# Substitutions in a minibinder against an ImmA/IrrE family metallo-endopeptidase

The target is an ImmA/IrrE family metallo-endopeptidase from the candidate phyla of bacteria, possibly a single domain of it.

Target sequence: MTYHITNTNDTQSAWALIHEVAHASLNHIDYKSDVDLLRHEVAAWQEAKTMALELGVPIDEDHIQDCLDTYRDWLHKRATCPSCTVVGLQRSNGTYGCFNCQTSWKVPSSPLCRVSRTIVTS

The site includes a hydrophobic helical patch at target V35, L38 and V42, a charged stretch around D69 and R72, and a surface running from L75 and H76 to the L89–S92 segment and F99.

Starting binder: QLRISLEDFSFSFDDFIFLEEELQRQQRRRERRGGRDRERDRRRERFYEEILSNYLIFFISYLFINNQ

The two are predicted to dock like this:
């Protein structure tokens, strides 16, 4: 028995498609910050739940929360100060700043990249 | 000597409201799970509490500066 024959991938693929349509219906083109990206994802899953019910293919809440947890963990890792572990705030240029120890750090711009934090020394 | 500038930070009242809603969602989720993964849930709630506090400090400082 092959992986894709015994898996529920078709159902989750339908849910992923509905989620992407939800992004489009909400006009999610760009995001201003890491927090804004998470906000877009939460809103898109809320819209996808409504659309899926209307289509007769309800989305499992555990699946939604598993997907969102990836973004929540991603945000937490990026926002944590590498020097003192206090949660920082993101600047308009995408770097983070710590109000406790004044460290600044940069993070990869793509949400698909592995999280890293590089201290900015200048 | 700490300087605060809104131009330097991505700040939105909508972000603050969203993060408050996120904290409430995580609190309800923890209650529903009955303590399973308790430390992970509490760590995530502490993250939202801390980022909300930092947003609040930043917003209050902005109001103080602009009300001079």
């Amino acid at each position: 028995m092959t992986y894709h024959i015994t898996n529920t991938n078709d159902t989750q693929s339908a849910w992923a498609l509905i989620h992407e349509v939800a992004h489009a219906s909400l006009n999610h083109i760009d995001y201003k910050s890491d927090v804004d990206l998470l906000r877009h994802e939460v809103a898109a899953w809320q819209e996808a739940k409504t659309m899926a019910l209307e289509l007769g293919v309800p989305i499992d809440e555990d699946h939604i929360q598993d997907c969102l947890d990836t973004y929540r963990d991603w945000l937490h890792k990026r926002a944590t100060c590498p020097s003192c572990t206090v949660v920082g705030l993101q600047r308009s240029n995408g770097t983070y700043g710590c109000f406790n120890c004044q460290t600044s750090w940069k993070v990869p711009s793509s949400p698909l990249c592995r999280v890293s934090r590089t201290i900015v020394t200048s | 000597q700490l300087r605060i500038s809104l131009e330097d930070f991505s700040f939105s009242f909508d972000d603050f409201i969203f993060l408050e809603e996120e904290l409430q969602r995580q609190q309800r989720r923890r209650e529903r799970r009955g303590g399973r993964d308790r430390e992970r849930d509490r760590r995530r709630e502490r993250f939202y509490e801390e980022i909300l506090s930092n947003y609040l400090i930043f917003f209050i400082s902005y109001l103080f500066i602009n009300n001079q």

This 68-residue minibinder meets the site with two helices and is the first baseline, the best design so far on which each candidate is built. All structures and effects here are a model's predictions, plausible but untested by experiment.

## F9A, D15S, F18E, F47E

With F9A, D15S, F18E and F47E, the candidate scores far below the baseline. Binder A9 loses the phenylalanine's contacts with target L89, R91 and F99, and S15 lacks the salt bridge to target R39. Binder E18 leaves target L38 and V42, while E47 gives up target L75 and sits near the like-charged D73. The pose shifts. Lost hydrophobic contact is a plausible cause, though no substitution is isolated.

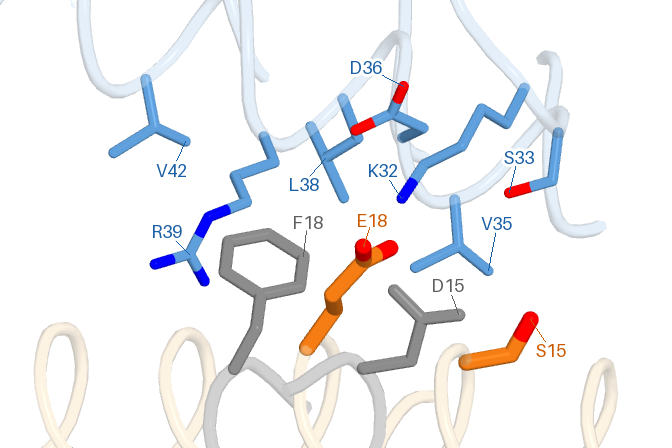
F18E and D15S beside target V35, L38, R39 and V42, with old side chains gray, new ones orange and target residues blue. In every panel, a dashed line is a polar contact in that particular model; the discussion ignores those that don't recur across predictions.

## R29F, E50D

Predicted binding is improved by R29F and E50D, and both carry forward. In the first helix, binder R29 pairs with target D69 but lies near the positive R72; F29 instead rests against target E61 and Q65. In the second, the shorter D50 loses the hydrogen bond to the target V87 backbone. Reduced repulsion may help, as may a new salt bridge from binder R33 to target D62.

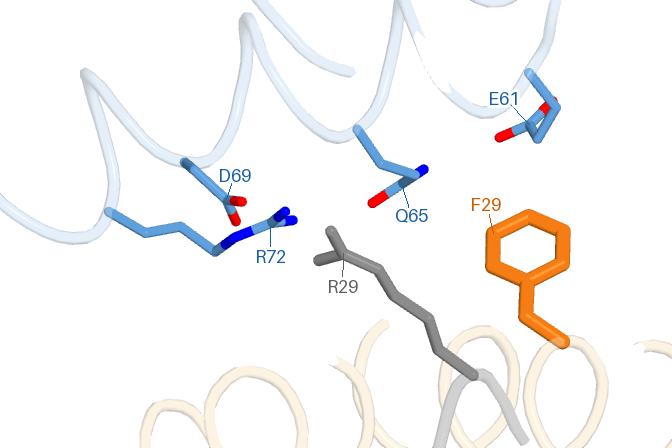
R29F with target E61, Q65, D69 and R72.

## D8E, S12A, R40K, S61I

Combining D8E, S12A, R40K and S61I gives a better predicted binder, which becomes the baseline. The longer binder E8 hydrogen-bonds to both backbone and side chain of target S92, replacing a bond between backbones. Binder I61 adds nonpolar contact with target F99, K40 keeps the bridge to target D66, and position 12 stays off the interface. The gain may come from positions 8 and 61.

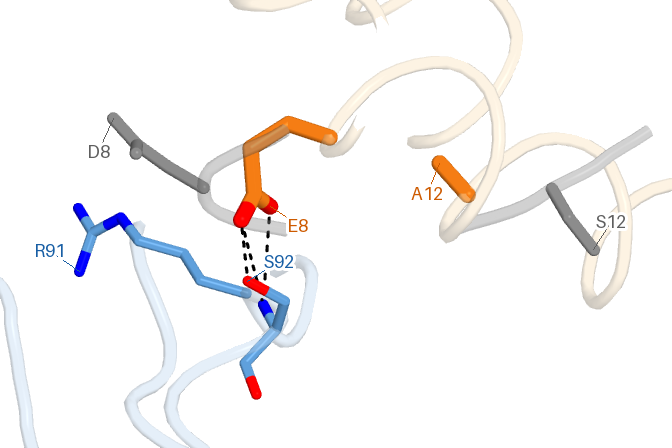
D8E and S12A near target R91 and S92, with the old binder overlaid on the new pose.

## F11N, Y48E, N54V, I57S

F11N, Y48E, N54V and I57S leave predicted binding unchanged, so the baseline stands. Binder N11 loses target K32, S33, R91 and S92, E48 loses target R72, and S57 only grazes target F99. Binder V54 trades a hydrogen bond for packing along target V87–L89 and F99, which may offset those losses.

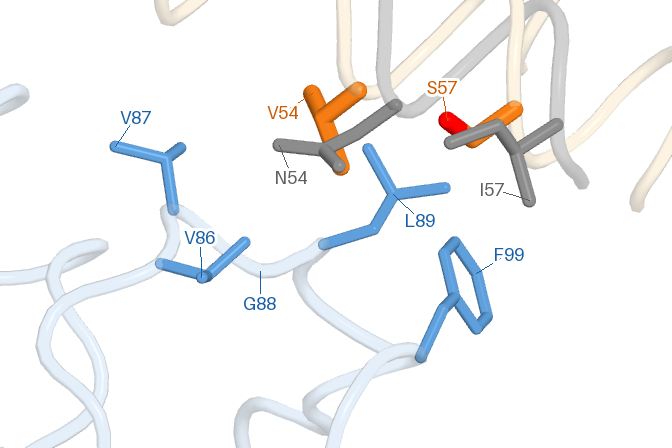
N54V and I57S with target V87, G88, L89 and F99.

## F11L, L19M

The F11L and L19M candidate scores level with the baseline and is set aside. Binder L11 keeps none of the ring's steady contacts, again suggesting they are dispensable. Binder M19, still hydrophobic, stays on target V35 and also reaches L38.

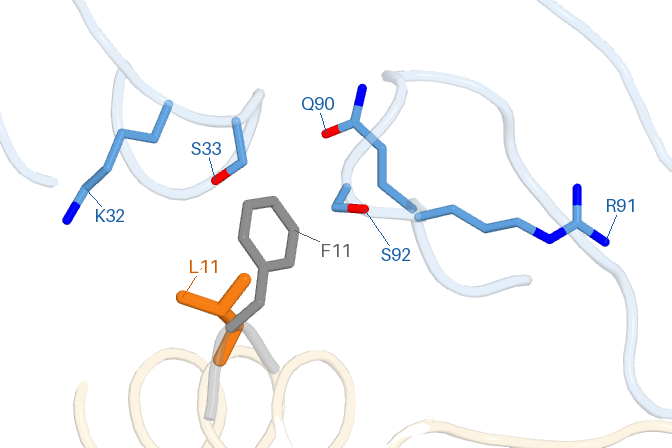
F11L near target K32, S33, R91 and S92.

## F16L, F18L, K40R, F58H

Predicted binding is reduced by F16L, F18L, K40R and F58H. Binder L18 slips from target L38 and V42 toward D36. Binder H58 still meets target L89 and F99, but with a more polar ring. Position 40 keeps its bridge to target D66, and position 16 has no lasting contact. Either interface phenylalanine could matter, as could the lost bond from binder N54 to target V87.

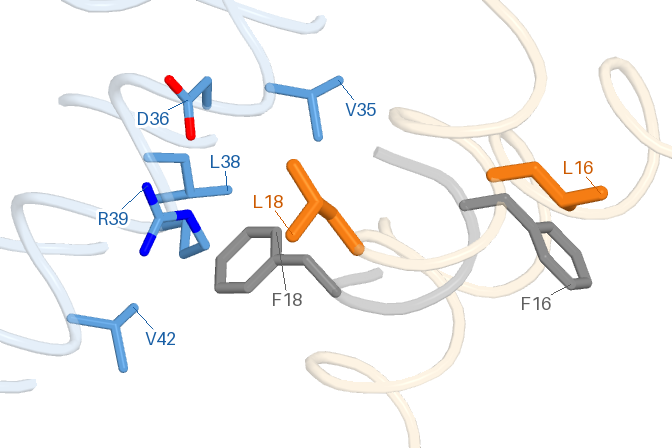
F18L and F16L with target V35, D36, L38, R39 and V42.

## E8D, R44T

With E8D and R44T, the design is less likely to bind, by the model. Binder R44, in the second helix, bridges target D66 and D69, whereas the short, neutral T44 touches only target R72. Binder D8 retains the hydrogen bonds to target S92, making the lost charge pairing the likelier cause.

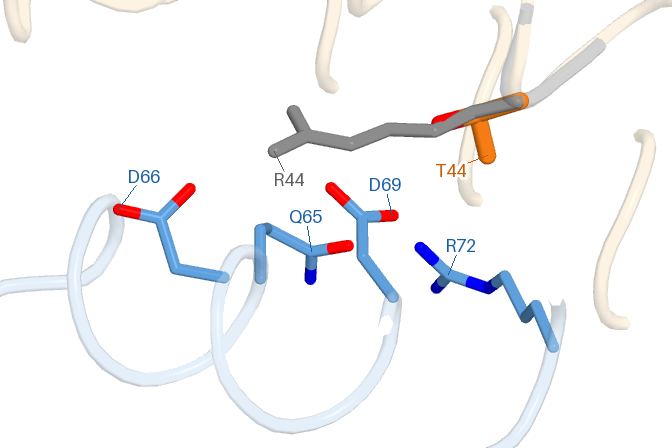
R44T with target Q65, D66, D69 and R72.

## L19K, F29L

L19K and F29L make a much poorer predicted binder. Binder K19 still touches target V35, and L29 still touches target E61 and Q65, so these contacts do not explain the drop. One possibility is the cost of stripping water from a lysine beside a hydrophobic patch. Nearby, binder D15 loses its hydrogen bond to target S33.

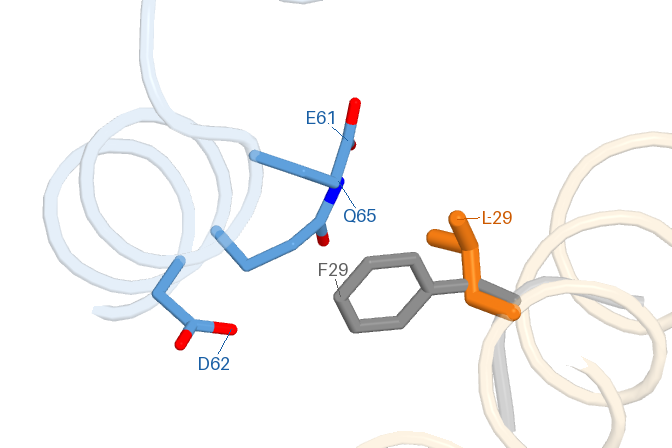
F29L beside target E61, D62 and Q65.

## R44K, Y55H

The candidate carrying R44K and Y55H scores below the baseline. Binder K44 keeps the positive charge yet loses the bridges to target D66 and D69, suggesting that arginine's reach and broad guanidinium group matter. Binder H55 remains against target L89, though its smaller ring may also contribute.

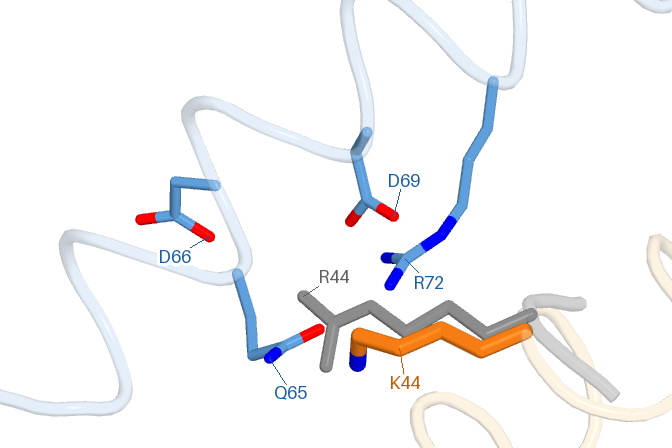
R44K among target Q65, D66, D69 and R72.

## R36M, F47L, I51V, N54Y

Together, R36M, F47L, I51V and N54Y reduce predicted binding. In the binder's loop, M36 cannot keep the salt bridge to target D62. The smaller L47 and V51 both withdraw from target L75, and L47 also leaves target L38. Binder Y54 exchanges a hydrogen bond for packing against target V87 and F99. Thinner hydrophobic coverage is one of several possible causes.

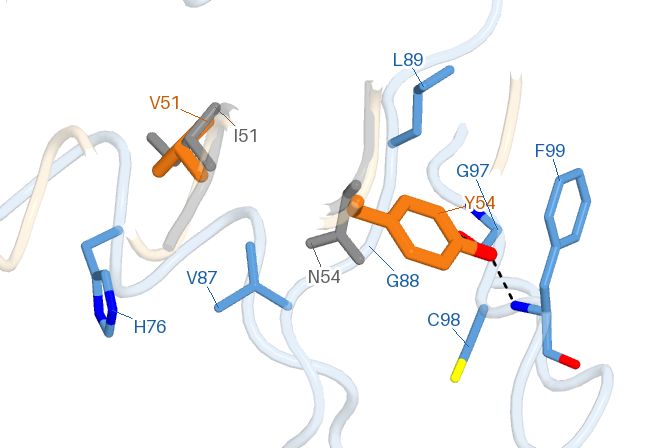
N54Y and I51V near target H76, V87, L89 and F99.

## F18M, F47Y

F18M with F47Y yields a poorer predicted binder. Binder M18 loses target L38 and V42. Binder Y47 hydrogen-bonds to the target R72 backbone but gives up L38, L75 and H76. Satisfying the added hydroxyl may draw the ring out of a largely nonpolar seat.

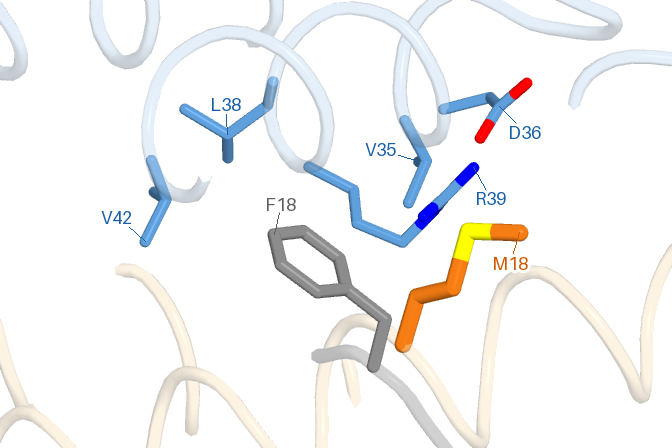
F18M with target V35, D36, L38, R39 and V42.

## D14Y, F18Y, D50Y, N54Y

The model finds binding less likely with D14Y, F18Y, D50Y and N54Y. Binder Y14 loses a backbone hydrogen bond to target R39, and Y18 loses target V42. Binder Y50 gains target L75, H76 and A79, while Y54 lies against target V87 and L89 without the former hydrogen bond. Binder E8 also releases target S92. The added bulk may disturb more than it contributes.

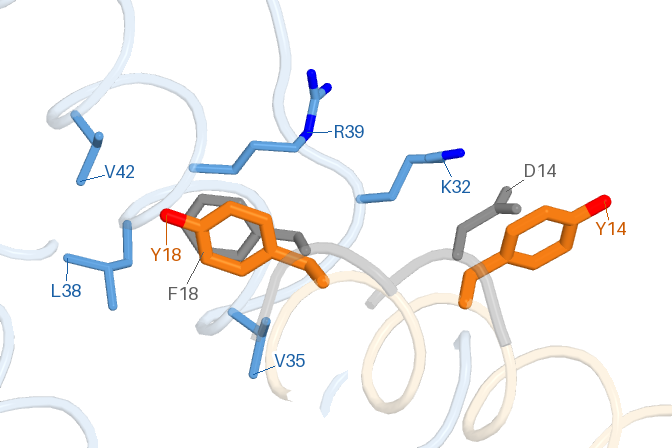
F18Y and D14Y near target K32, V35, R39 and V42.

## F11W, R44N

Predicted binding is greatly reduced by F11W and R44N. Binder N44 offers a hydrogen bond to target D69 in place of arginine's salt bridges. Binder W11 keeps target K32 and S92 but loses S33 and R91. Earlier candidates point to position 44, although the bulky tryptophan may deepen the loss.

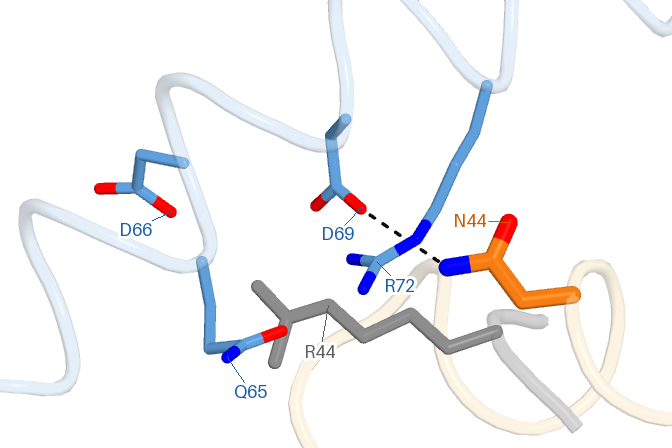
R44N beside target Q65, D66, D69 and R72.

## F11M, F29S

With F11M and F29S, the candidate scores about the same as the baseline, which stays. Binder M11 retains only target S92, and S29 leaves target E61 and Q65. Neither ring seems essential, which makes L19K the stronger suspect in its earlier pairing with F29L.

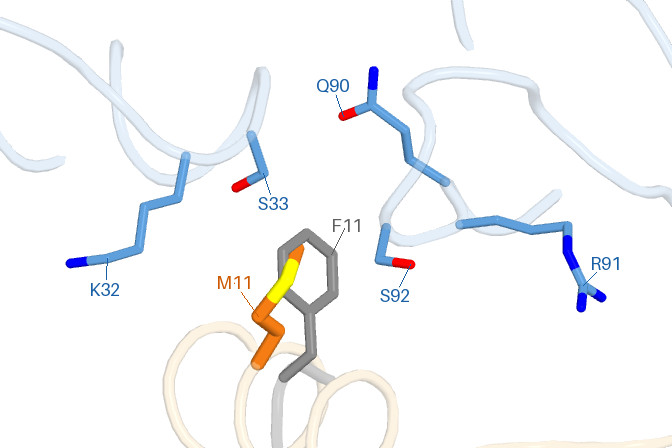
F11M with target K32, S33, R91 and S92.

## F18T, R33Q

F18T and R33Q leave predicted binding essentially unchanged and are not kept. Binder T18 holds target V35 and R39 but loses L38 and V42, and Q33 drops the bridge to target D62. Losing those contacts at position 18 is therefore unlikely to explain the earlier declines alone.

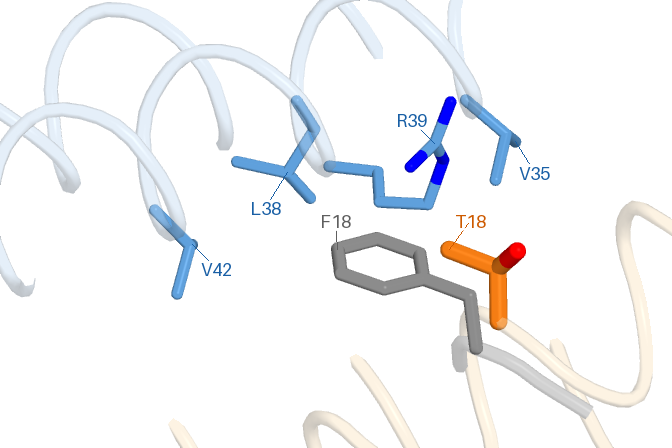
F18T beside target V35, L38, R39 and V42.

## D15A, N54S

The D15A and N54S candidate scores above the baseline and replaces it. Binder A15 stays against target V35 while giving up a hydrogen bond to S33 and a salt bridge to R39. Binder S54 preserves the bond to the target V87 backbone and now also packs against that residue. Alanine may suit its hydrophobic neighbor, or serine may fit more snugly; the two effects are not separated.

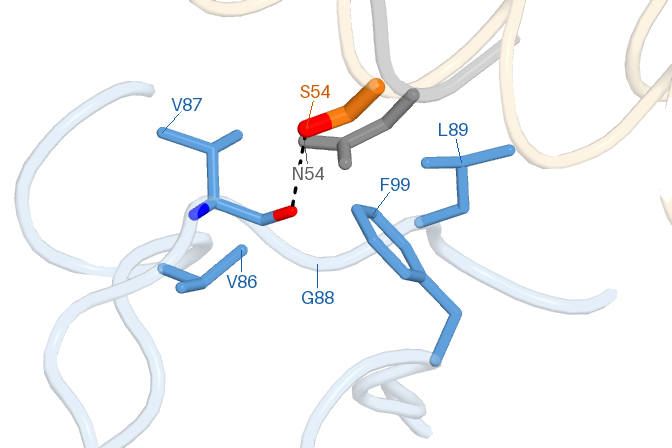
N54S with target V86, V87, G88, L89 and F99.

## R33T, L63F

R33T and L63F give an equivalent predicted binder, and neither carries forward. Binder T33 loses the bridge to target D62, which again appears expendable. Position 63 stays clear of the target with either side chain.

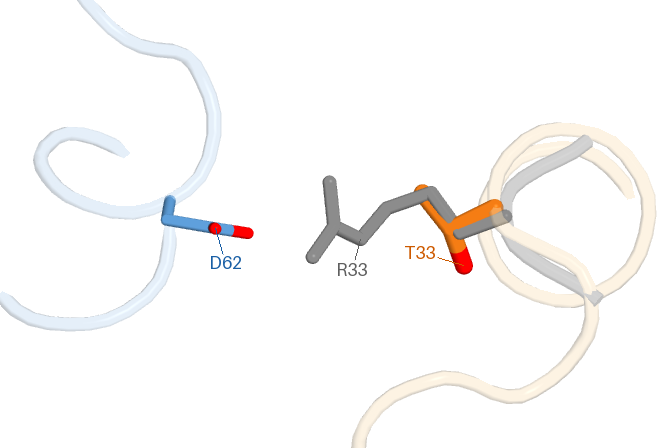
R33T near target D62.

## L2M, L56S

With L2M and L56S, the model finds binding about as likely as before, and the baseline holds. Binder M2 merely brushes target Q102, where leucine has no steady contact, and position 56 remains outside the interface.

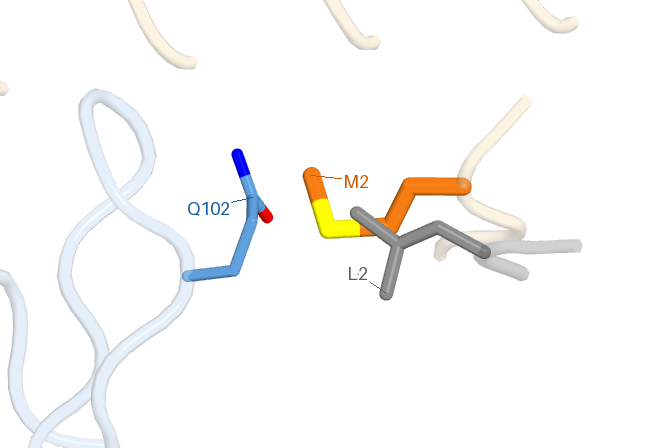
L2M near target Q102.

## Q26V, I51V

Predicted binding is unchanged by Q26V and I51V, so neither is adopted. Binder position 26 only skims target Q65 before and after. Binder V51 leaves target L75 for a glancing contact with V87, suggesting that isoleucine's extra carbon matters little.

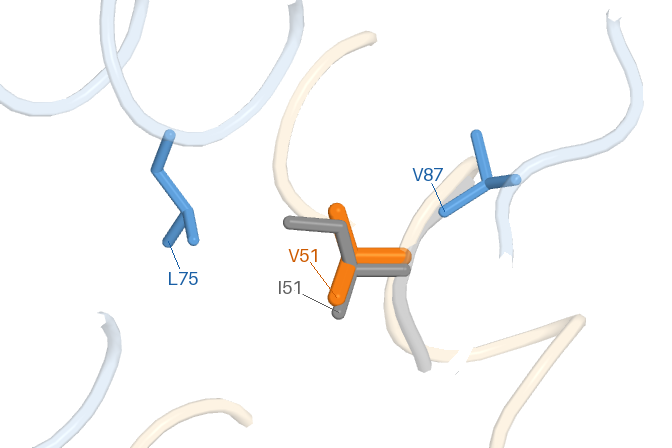
I51V with target L75 and V87.

## The resulting design

The best design is the one completed by D15A and N54S, and it also carries D8E, S12A, R29F, R40K, E50D and S61I. It scores far above the start, and the model is confident in its interface.

Final binder: QLRISLEEFSFAFDAFIFLEEELQRQQRFRERRGGRDREKDRRRERFYEDILSSYLIFFIIYLFINNQ

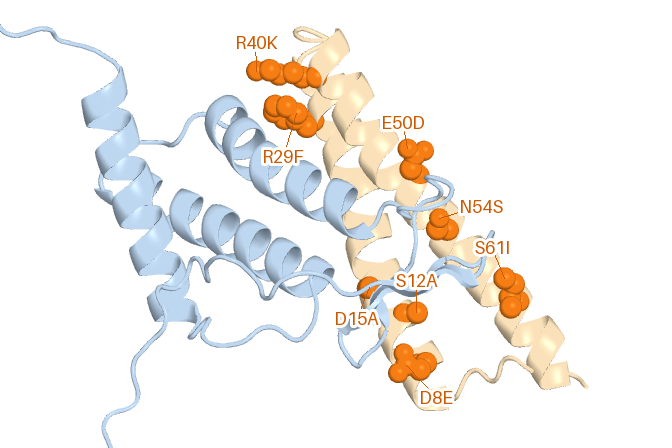
The final complex, target pale blue and binder pale orange, with side chains that differ from the start as orange spheres.

## What this target wants from a binder

The predictions most consistently favor arginine at binder position 44, bridging target D66 and D69, and phenylalanine at 47, seated against target L38, R72, L75 and H76. Every candidate replacing either scores lower, even with a conservative substitution, though always alongside other changes.

They also favor a hydrophobic side chain at binder 19 and alanine at 15, both against target V35, and a small residue at 54, such as serine bonding to the target V87 backbone. Binder E8 at target S92 and I61 at target F99 arrive together in an improved candidate. Binder positions 11, 18, 29, 33 and 51 tolerate at least some smaller replacements.

By the model, the choices to avoid are charge beside the target V35 patch, tyrosine at binder 54, and polar groups at 47. Histidine at binder 55 or 58, facing target L89, appears only in poorer predicted binders, so the original tyrosine and phenylalanine are the safer choices.